The target is bacterial large ribosomal subunit protein uL18.

Target sequence: MRRHKRVRAKVAGTKARPRISVFKSNRNLLVQFIDDQTGKTILSIKGSVSKSNKAKGTKTEKASSIAKALSEKAKEMGIKEAVLDRGGSKYHGRIKALVEGLRAGGLKI

Starting nanobody, numbered sequentially along the chain: EVQLVESGGGLVQPGRSLTLSCAASGFTFGDNLFGWYRQAPGKQRELVAAIFDDETKYADSVKGRFTISRDNAKNSIYLQMNSLRPEDTALYYCAIRILLEGGVTPAGEGMYWGQGTQVTVSS

The predicted pose of the binder on its target:
């Protein structure tokens, strides 16, 4: 039996349906739309999420703001779909806020 | 002007280690996305490792063998390459994407590359 630890299928993006990759740190959220066929990042956005910043919004509110900006640009570029790469993260908090914001902006995820 | 200068490449035997360095200048080092890419002859350039703040990501082919790190005081990015294999033979590039706070950066914008350093793994 070859199954002792199966390599999971990776989430893969295309230009038409990019992979959403997220770098989540204490200070920042970096979101990228990636075309895995070419290895190129199509779009990216960075936002500060630290509670010690001048802005008093929660980390989830910051993630929603990032989602709004990203969905507006994706619409301009004709991107209608994306696939989430949670990278082991739970669908919760900042990731949930990001995805819900992108859906509200018109992306099928 | 953004400048990236790679060093540390060379010819090594399989199983050995190399450390690549990337000296960066012409921008504030802070909250930018740094990466190491490689391009083998006849292949497309591929991401090897990326670092943003305290988070790293790696290509599956190098996980557990390669480590990306940064030293903000020296304006430098490093790639520690352990257990090198012949398939790691490539021209290695340091790259940065300069990111605006809250601004969307389209493909090809804010991306800067070094000239590359050759790594050759052969008996």
């Amino acid at each position: 039996m070859r199954r002792h630890k199966r390599v999971r299928a990776k989430v893969a993006g295309t230009k038409a349906r990019p992979r959403i990759s997220v770098f989540k740190s204490n200070r920042n959220l970096l979101v990228q739309f990636i075309d895995d066929q070419t290895g190129k990042t199509i779009l990216s956005i960075k936002g500060s999420v630290s509670k010690s910043n001048k802005a008093k919004g929660t980390k989830t509110e910051k993630a929603s703001s990032i989602a709004k900006a990203l969905s507006e640009k994706a619409k301009e570029m004709g991107i209608k779909e994306a696939v989430l790469d949670r990278g082991g993260s739970k669908y919760h908090g900042r990731i949930k806020a990001l995805v819900e914001g992108l859906r509200a902006g018109g992306l099928k995820i | 002007e953004v400048q990236l200068v790679e060093s540390g490449g060379g010819l090594v035997q399989p199983g050995r280690s190399l450390t690549l360095s990337c000296a960066a200048s012409g921008f504030t080092f802070g909250d930018n996305l740094f990466g190491w890419y490689r391009q083998a002859p006849g292949k497309q350039r591929e991401l090897v490792a990326a670092i943003f703040d305290d988070e790293t990501k790696y290509a599956d082919s190098v996980k557990g063998r390669f480590t990306i790190s940064r030293d903000n005081a020296k304006n430098s990015i490093y790639l520690q390459m352990n257990s090198l294999r012949p398939e790691d033979t490539a021209l290695y590039y340091c790259a940065i994407r300069i990111l605006l706070e809250g601004g969307v950066t389209p493909a090809g914008e804010g991306m800067y590359w070094g000239q590359g350093t050759q790594v050759t793994v052969s008996s």

All structures and outcomes here are computed, so each verdict reflects a predicted interface and not a measured affinity.

Round 1 applies L33W/L99T/E101D to the starting design, the first baseline, and predicted binding is reduced. In the baseline, L33 in CDR1 rests on target F23 and L30. In CDR3, L99 lies against target L30 and K46, while E101 hydrogen-bonds to target S48. The variant cannot be placed reliably, so its contacts are unknown. Less nonpolar surface at 99, shorter reach at 101 or crowding at 33 could each contribute.

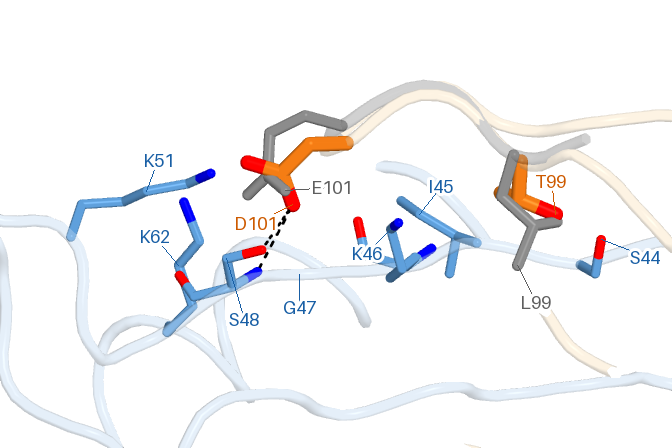
E101D and L99T near target S44 to S48 and K62, with old side chains gray, new ones orange and target residues blue. Only one of the repeated predictions is pictured each time, with dashes for its possible hydrogen bonds; the text goes by what most predictions agree on, which may be fewer bonds.

Round 2 tries L33D/F52I/G102K, which is far inferior by the score. Binder F52, in CDR2, originally covers target F23, N28, L30 and K46, sharing a largely nonpolar patch with L33. G102 in CDR3 makes a backbone hydrogen bond with target K46. No dependable pose emerges after the swaps. Putting a charge on that patch while removing an aromatic ring is plausibly costly, though the lysine may also disturb CDR3.

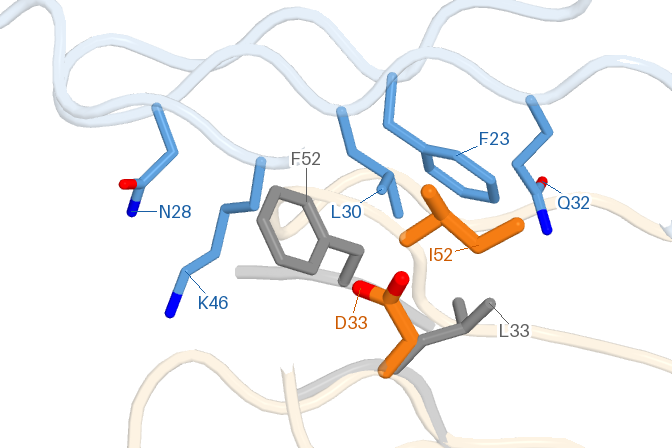
F52I and L33D overlaid on the earlier pose, beside target F23, N28, L30 and K46.

Round 3 makes the single CDR3 swap A107E, and predicted binding is essentially unchanged. Alanine touches target I42 and pairs with its backbone. Glutamate keeps both interactions, reaches target K40 and T41, and forms a salt bridge with K40. Such a charge pair may only just repay the cost of shedding water. The starting design remains the baseline.

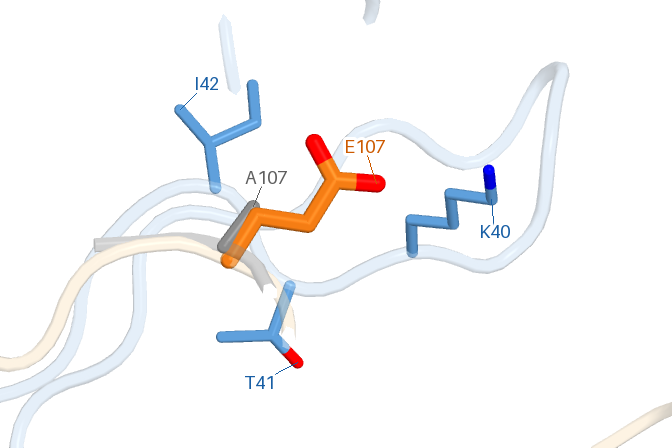
A107E with target K40, T41 and I42.

Round 4 tests the neighbouring swap P106I, with a neutral predicted effect. Proline only grazes target I42, L43 and K73, whereas isoleucine settles against L43. Elsewhere, binder framework residue D60 loses its salt bridge to target K10. The changes may offset each other, or both may matter little, and the swap is not kept.

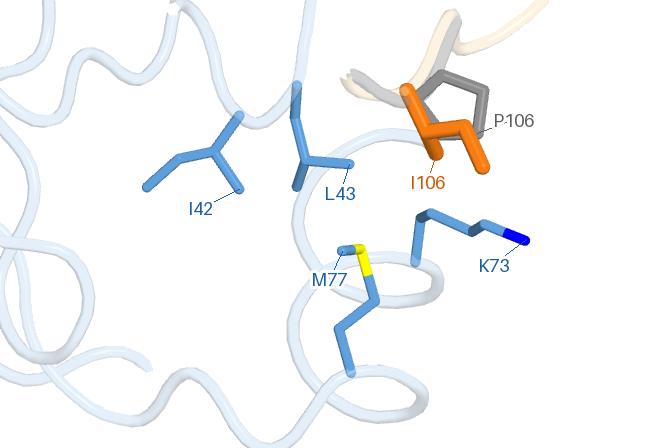
P106I with target I42, L43, K73 and M77.

Round 5 combines T105L/P106I/A107E, and predicted binding is greatly improved. Binder L105 retains threonine's backbone hydrogen bond with target S44, I106 makes only glancing contact, and E107 bridges to target K40. Farther along the interface, binder E101 gains salt bridges to target K46 and K62, although D31 loses its hold on target K46 and D53 its bridge to target R27.

Two of these swaps are neutral alone, which points to T105L or to cooperation among them. Leucine adds no contact of its own, so it may help by settling the stretch of CDR3 that runs along the target strand. All three swaps enter the baseline.

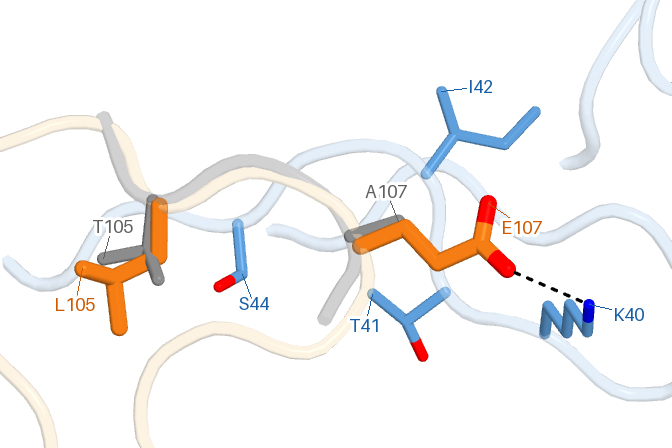
A107E and T105L along target K40, T41, I42 and S44.

Round 6 introduces D31L/I51F/K57Y/E107I and comes out about level by the score. Neither L31 nor F51 of the binder holds a steady contact. Y57 stays on target F23, but bonds to the backbone of target K24 where lysine used V22. I107 gives up the links to target K40 and I42 for nonpolar contact with the helix residues K73 and M77. The pose shifts, with framework E46 bridging to target K10 while binder L99 leaves target L30 and K46. This looks like an even trade, and the baseline stands.

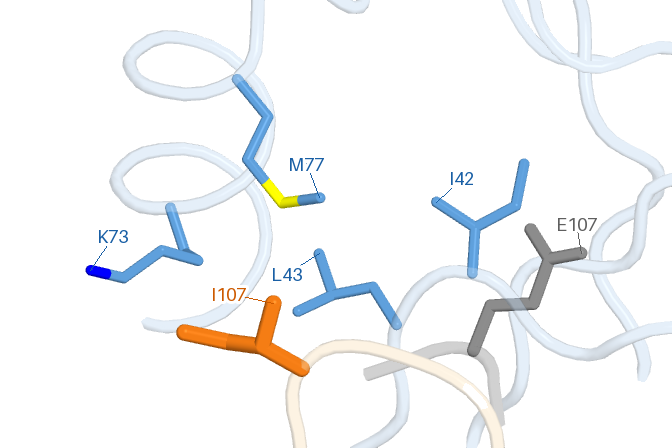
E107I near target I42, L43, K73 and M77, with the old binder overlaid on the new pose.

In round 7, L99D/E101Y/I106Y has a strongly negative predicted effect. The swaps put a charge where binder L99 meets target L30 and K46, and remove the E101 carboxylate that pairs with target K46 and K62. Binder I106 has little contact to lose. The variant's placement is uncertain, but a reasonable inference is that this region prefers a nonpolar group at 99 and an acid at 101.

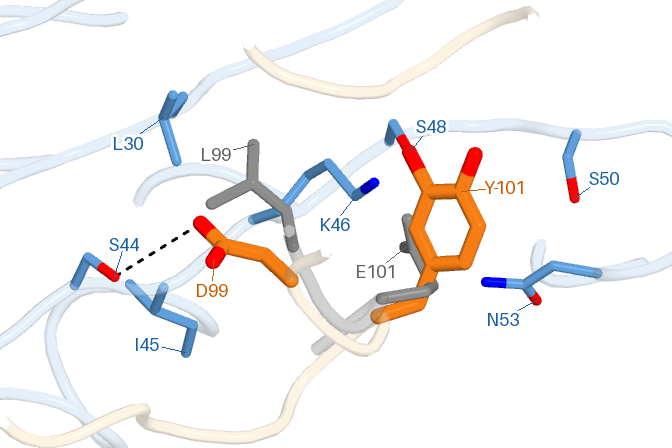
E101Y and L99D near target L30, S44, K46 and S48.

Round 8 rewrites part of CDR2 with A50M/I51Y/F52E, and predicted binding is sharply reduced. Baseline A50 and F52 both lie against target F23, while I51 has no lasting contact. With no trustworthy pose for the variant, the cause is conjecture: methionine may overfill the space that alanine occupies, and glutamate is a poor substitute for a ring on a nonpolar surface.

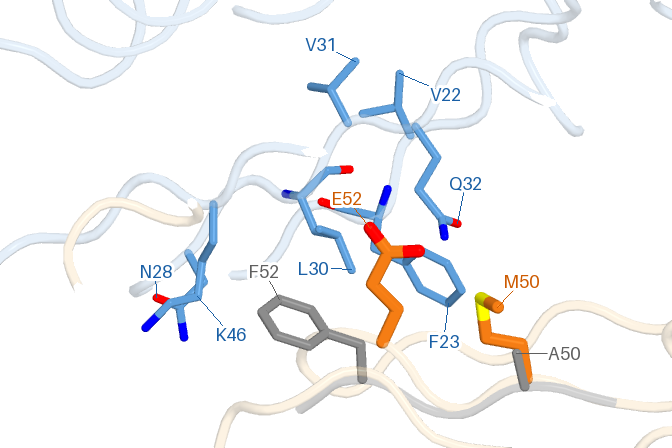
F52E and A50M overlaid on the earlier pose, beside target F23, N28, L30 and K46.

Round 9 changes one CDR3 residue, R97Q, and is superior by the score. Arginine merely brushes target T41 and S44, whereas glutamine hydrogen-bonds to S44. Binder D31 also regains contact with target K46. A shorter, neutral amide probably fits the serine better, and shedding a positive charge may help against so basic a target. Q97 is carried forward.

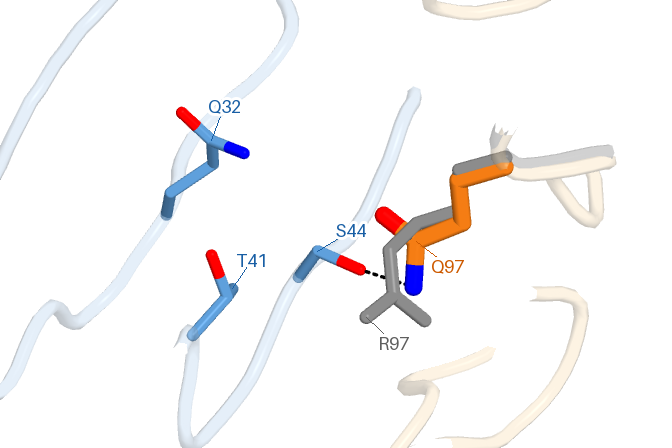
R97Q with target Q32, T41 and S44.

Round 10 brings D31T/F52Y/D53T/I106L, and the predicted effect is strongly negative. In the baseline, D53 hydrogen-bonds to target S25 and N28, next to the patch that F52 covers. Binder D31 touches target K46, and I106 is only loosely engaged. The variant has no reliable pose. The tyrosine hydroxyl might be hard to accommodate, or threonine might fail to reproduce the bonds of D53, but the swaps cannot be judged separately.

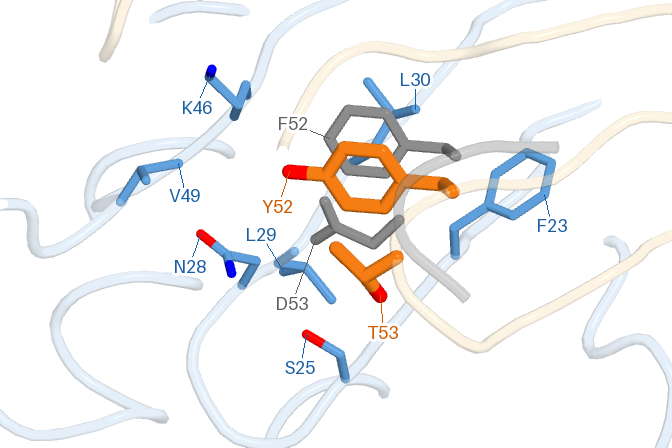
F52Y and D53T near target F23, S25, N28 and L30.

Round 11, K57L/G102I/L105N/E107D, is far inferior by the score. Binder L57 still touches target F23 but cannot make lysine's hydrogen bond to the backbone of target V22. I102 loses the backbone bond to target K46, perhaps because a branched residue cannot adopt glycine's conformation. Binder N105 and D107 keep their backbone pairing, and N105 adds contact with target S44, but the shorter acid no longer reaches target K40. Any of these losses could contribute.

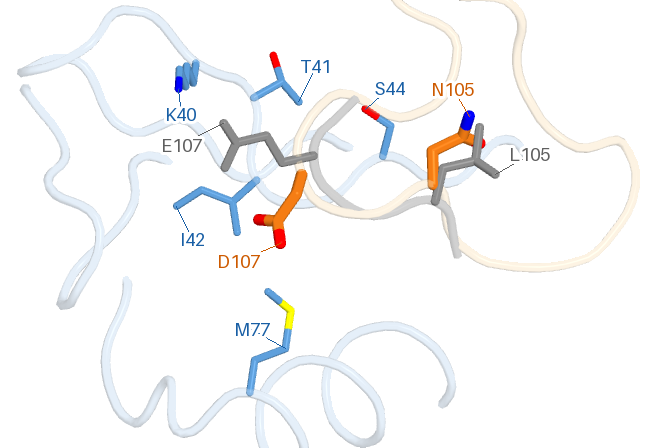
E107D and L105N near target K40, I42 and S44.

With N32S/L33F/L100P/G103E in round 12, predicted binding is improved. Binder F33 keeps leucine's contacts with target F23 and L30 and extends to target Q32, while D31 gains a salt bridge to target K46. Binder position 32 still has no steady contact, and 100 and 103 remain marginal. Broader coverage by the ring is the most visible explanation, although proline could also stiffen CDR3 and no swap is isolated. All four join the baseline.

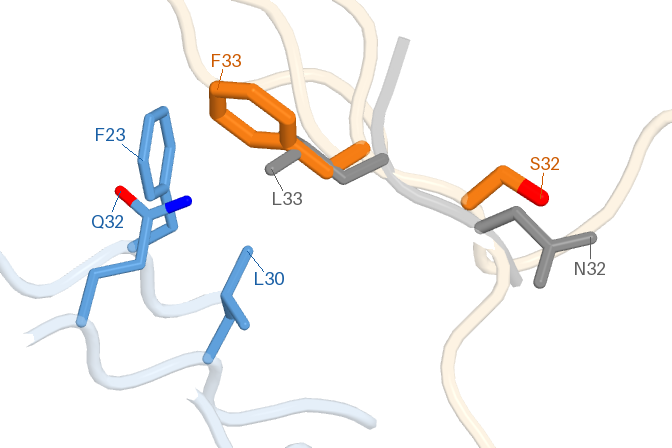
L33F and N32S with target F23, L30 and Q32.

Round 13 tests D53G/E55M/I106Y, with a negative predicted effect. Glycine removes the hydrogen bonds from binder D53 to target S25 and N28. M55 stays on target F23 but lacks glutamate's bond to the backbone of target K24, and binder D31 loses its salt bridge. In this baseline I106 rests on target L43 and K73, and tyrosine adds M77. That extra contact apparently fails to compensate for the weakened polar network of CDR2.

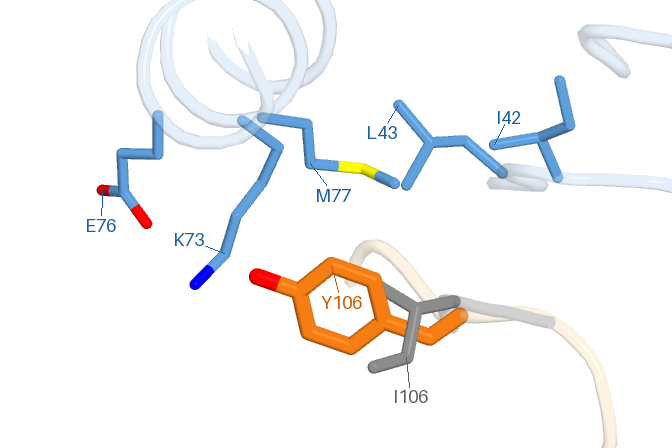
I106Y near target L43, K73, E76 and M77.

Round 14 restores a starting residue with L105T, and predicted binding is reduced. Both residues pair with the backbone of target S44, and threonine adds further hydrogen bonds to that serine, so the contacts do not explain the result. Leucine may favor the loop's bound shape or cost less to remove from water. This single swap supports a role for L105 in the round 5 gain, and leucine stays.

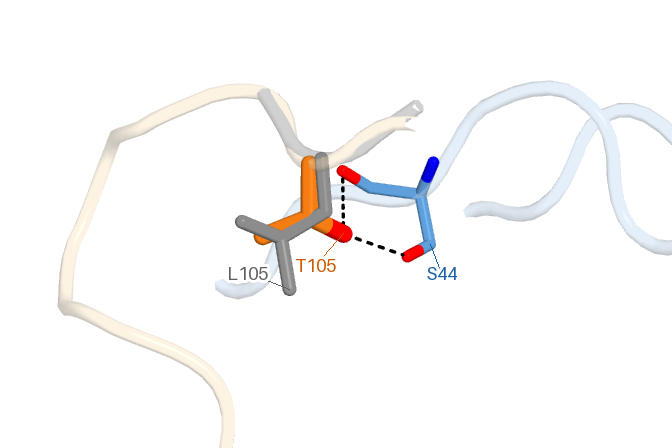
L105T beside target S44.

Round 15 applies D31N/F52I/L105F/I106N, which is far inferior by the score. Binder N31 lacks the salt bridge to target K46. I52 still touches target F23 and N28 but no longer spans to L30 and K46. Binder F105 preserves the backbone bond, while N106 gives up the close fit against target L43 and K73. Binder F33 and L99 also lose contact with target Q32 and L30 respectively, suggesting that the nonpolar core loosens as a whole.

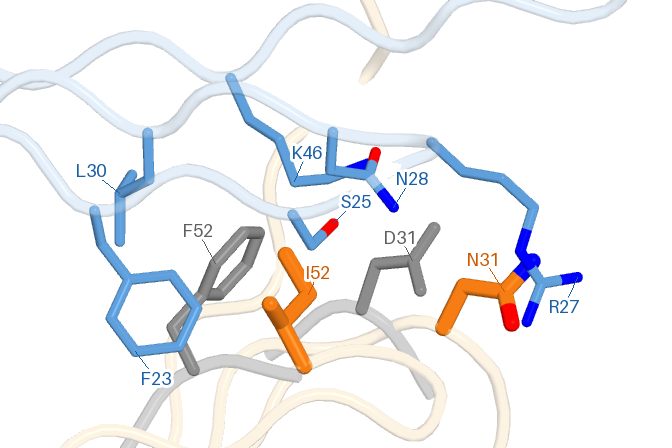
F52I and D31N near target F23, N28, L30 and K46.

For I51V/Q97H/G102Y in round 16, the predicted effect is negative. Binder position 51 remains without a steady contact, and H97 hydrogen-bonds to target S44 as glutamine does. Y102 keeps the backbone bond to target K46 and adds contacts with target G47, S48, K62 and I66. However, binder E101 loses its bridge to target K62 and its close fit against S48. The ring may be displacing a more useful neighbour.

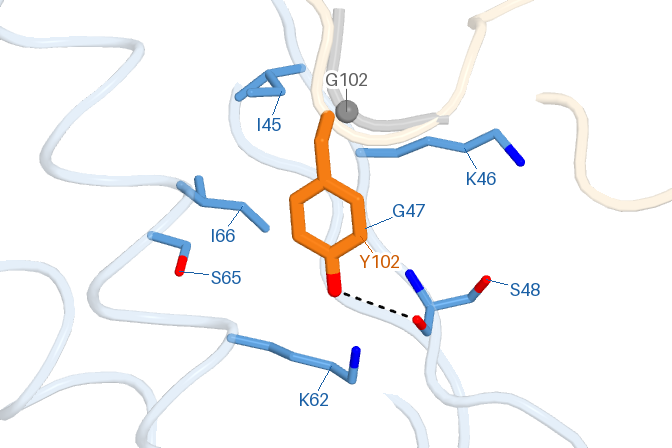
G102Y near target K46, G47, S48, K62 and I66.

Round 17 makes the swap F33Y and leaves predicted binding about the same. Either ring covers target F23, L30 and Q32, and the hydroxyl picks up no hydrogen bond to the target. The aromatic surface seems to be what counts, and the baseline keeps phenylalanine.

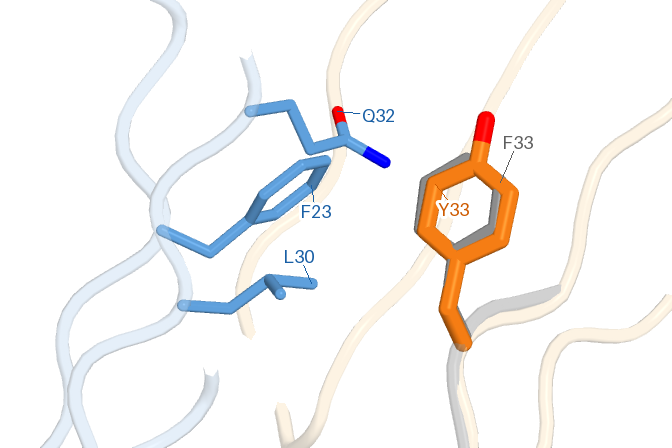
F33Y with target F23, L30 and Q32.

The best design is the one from round 12. It carries N32S/L33F/R97Q/L100P/G103E/T105L/P106I/A107E, has a confidently modelled interface, and is far superior to the start by the score.

Final sequence: EVQLVESGGGLVQPGRSLTLSCAASGFTFGDSFFGWYRQAPGKQRELVAAIFDDETKYADSVKGRFTISRDNAKNSIYLQMNSLRPEDTALYYCAIQILPEGEVLIEGEGMYWGQGTQVTVSS

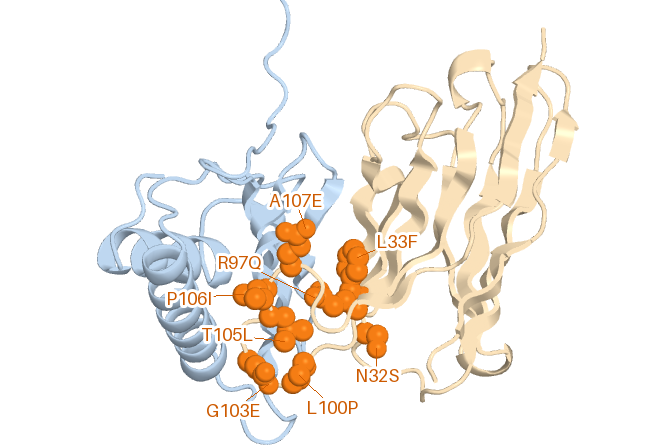
The final complex, with the target pale blue, the binder pale orange and side chains that differ from the start as orange spheres.

The predictions favor a binder that covers target F23 and L30 with nonpolar side chains: phenylalanine or tyrosine at 33, phenylalanine at 52, a small alanine at 50 and leucine at 99. At the rim of this patch, they favor aspartate at 53 for target S25 and N28. They also favor a CDR3 that pairs with the target strand from I42 to K46 through the backbones of 102, 105 and 107. That loop does best with glutamine at 97 for target S44, glutamate at 101 for target K46 and K62, glycine at 102 and leucine at 105. Binder V104, never varied, fits between the target's strand and helix, while I106 and E107 suit their surroundings but bring no predicted gain alone.

The changes to avoid are acids on the nonpolar patch, replacement of binder F52, D53 or E101, and bulk at 102, although that evidence all comes from combined swaps. An added salt bridge or hydrogen bond does not by itself improve predicted binding, and the favored designs keep both the nonpolar cover and the backbone pairing intact.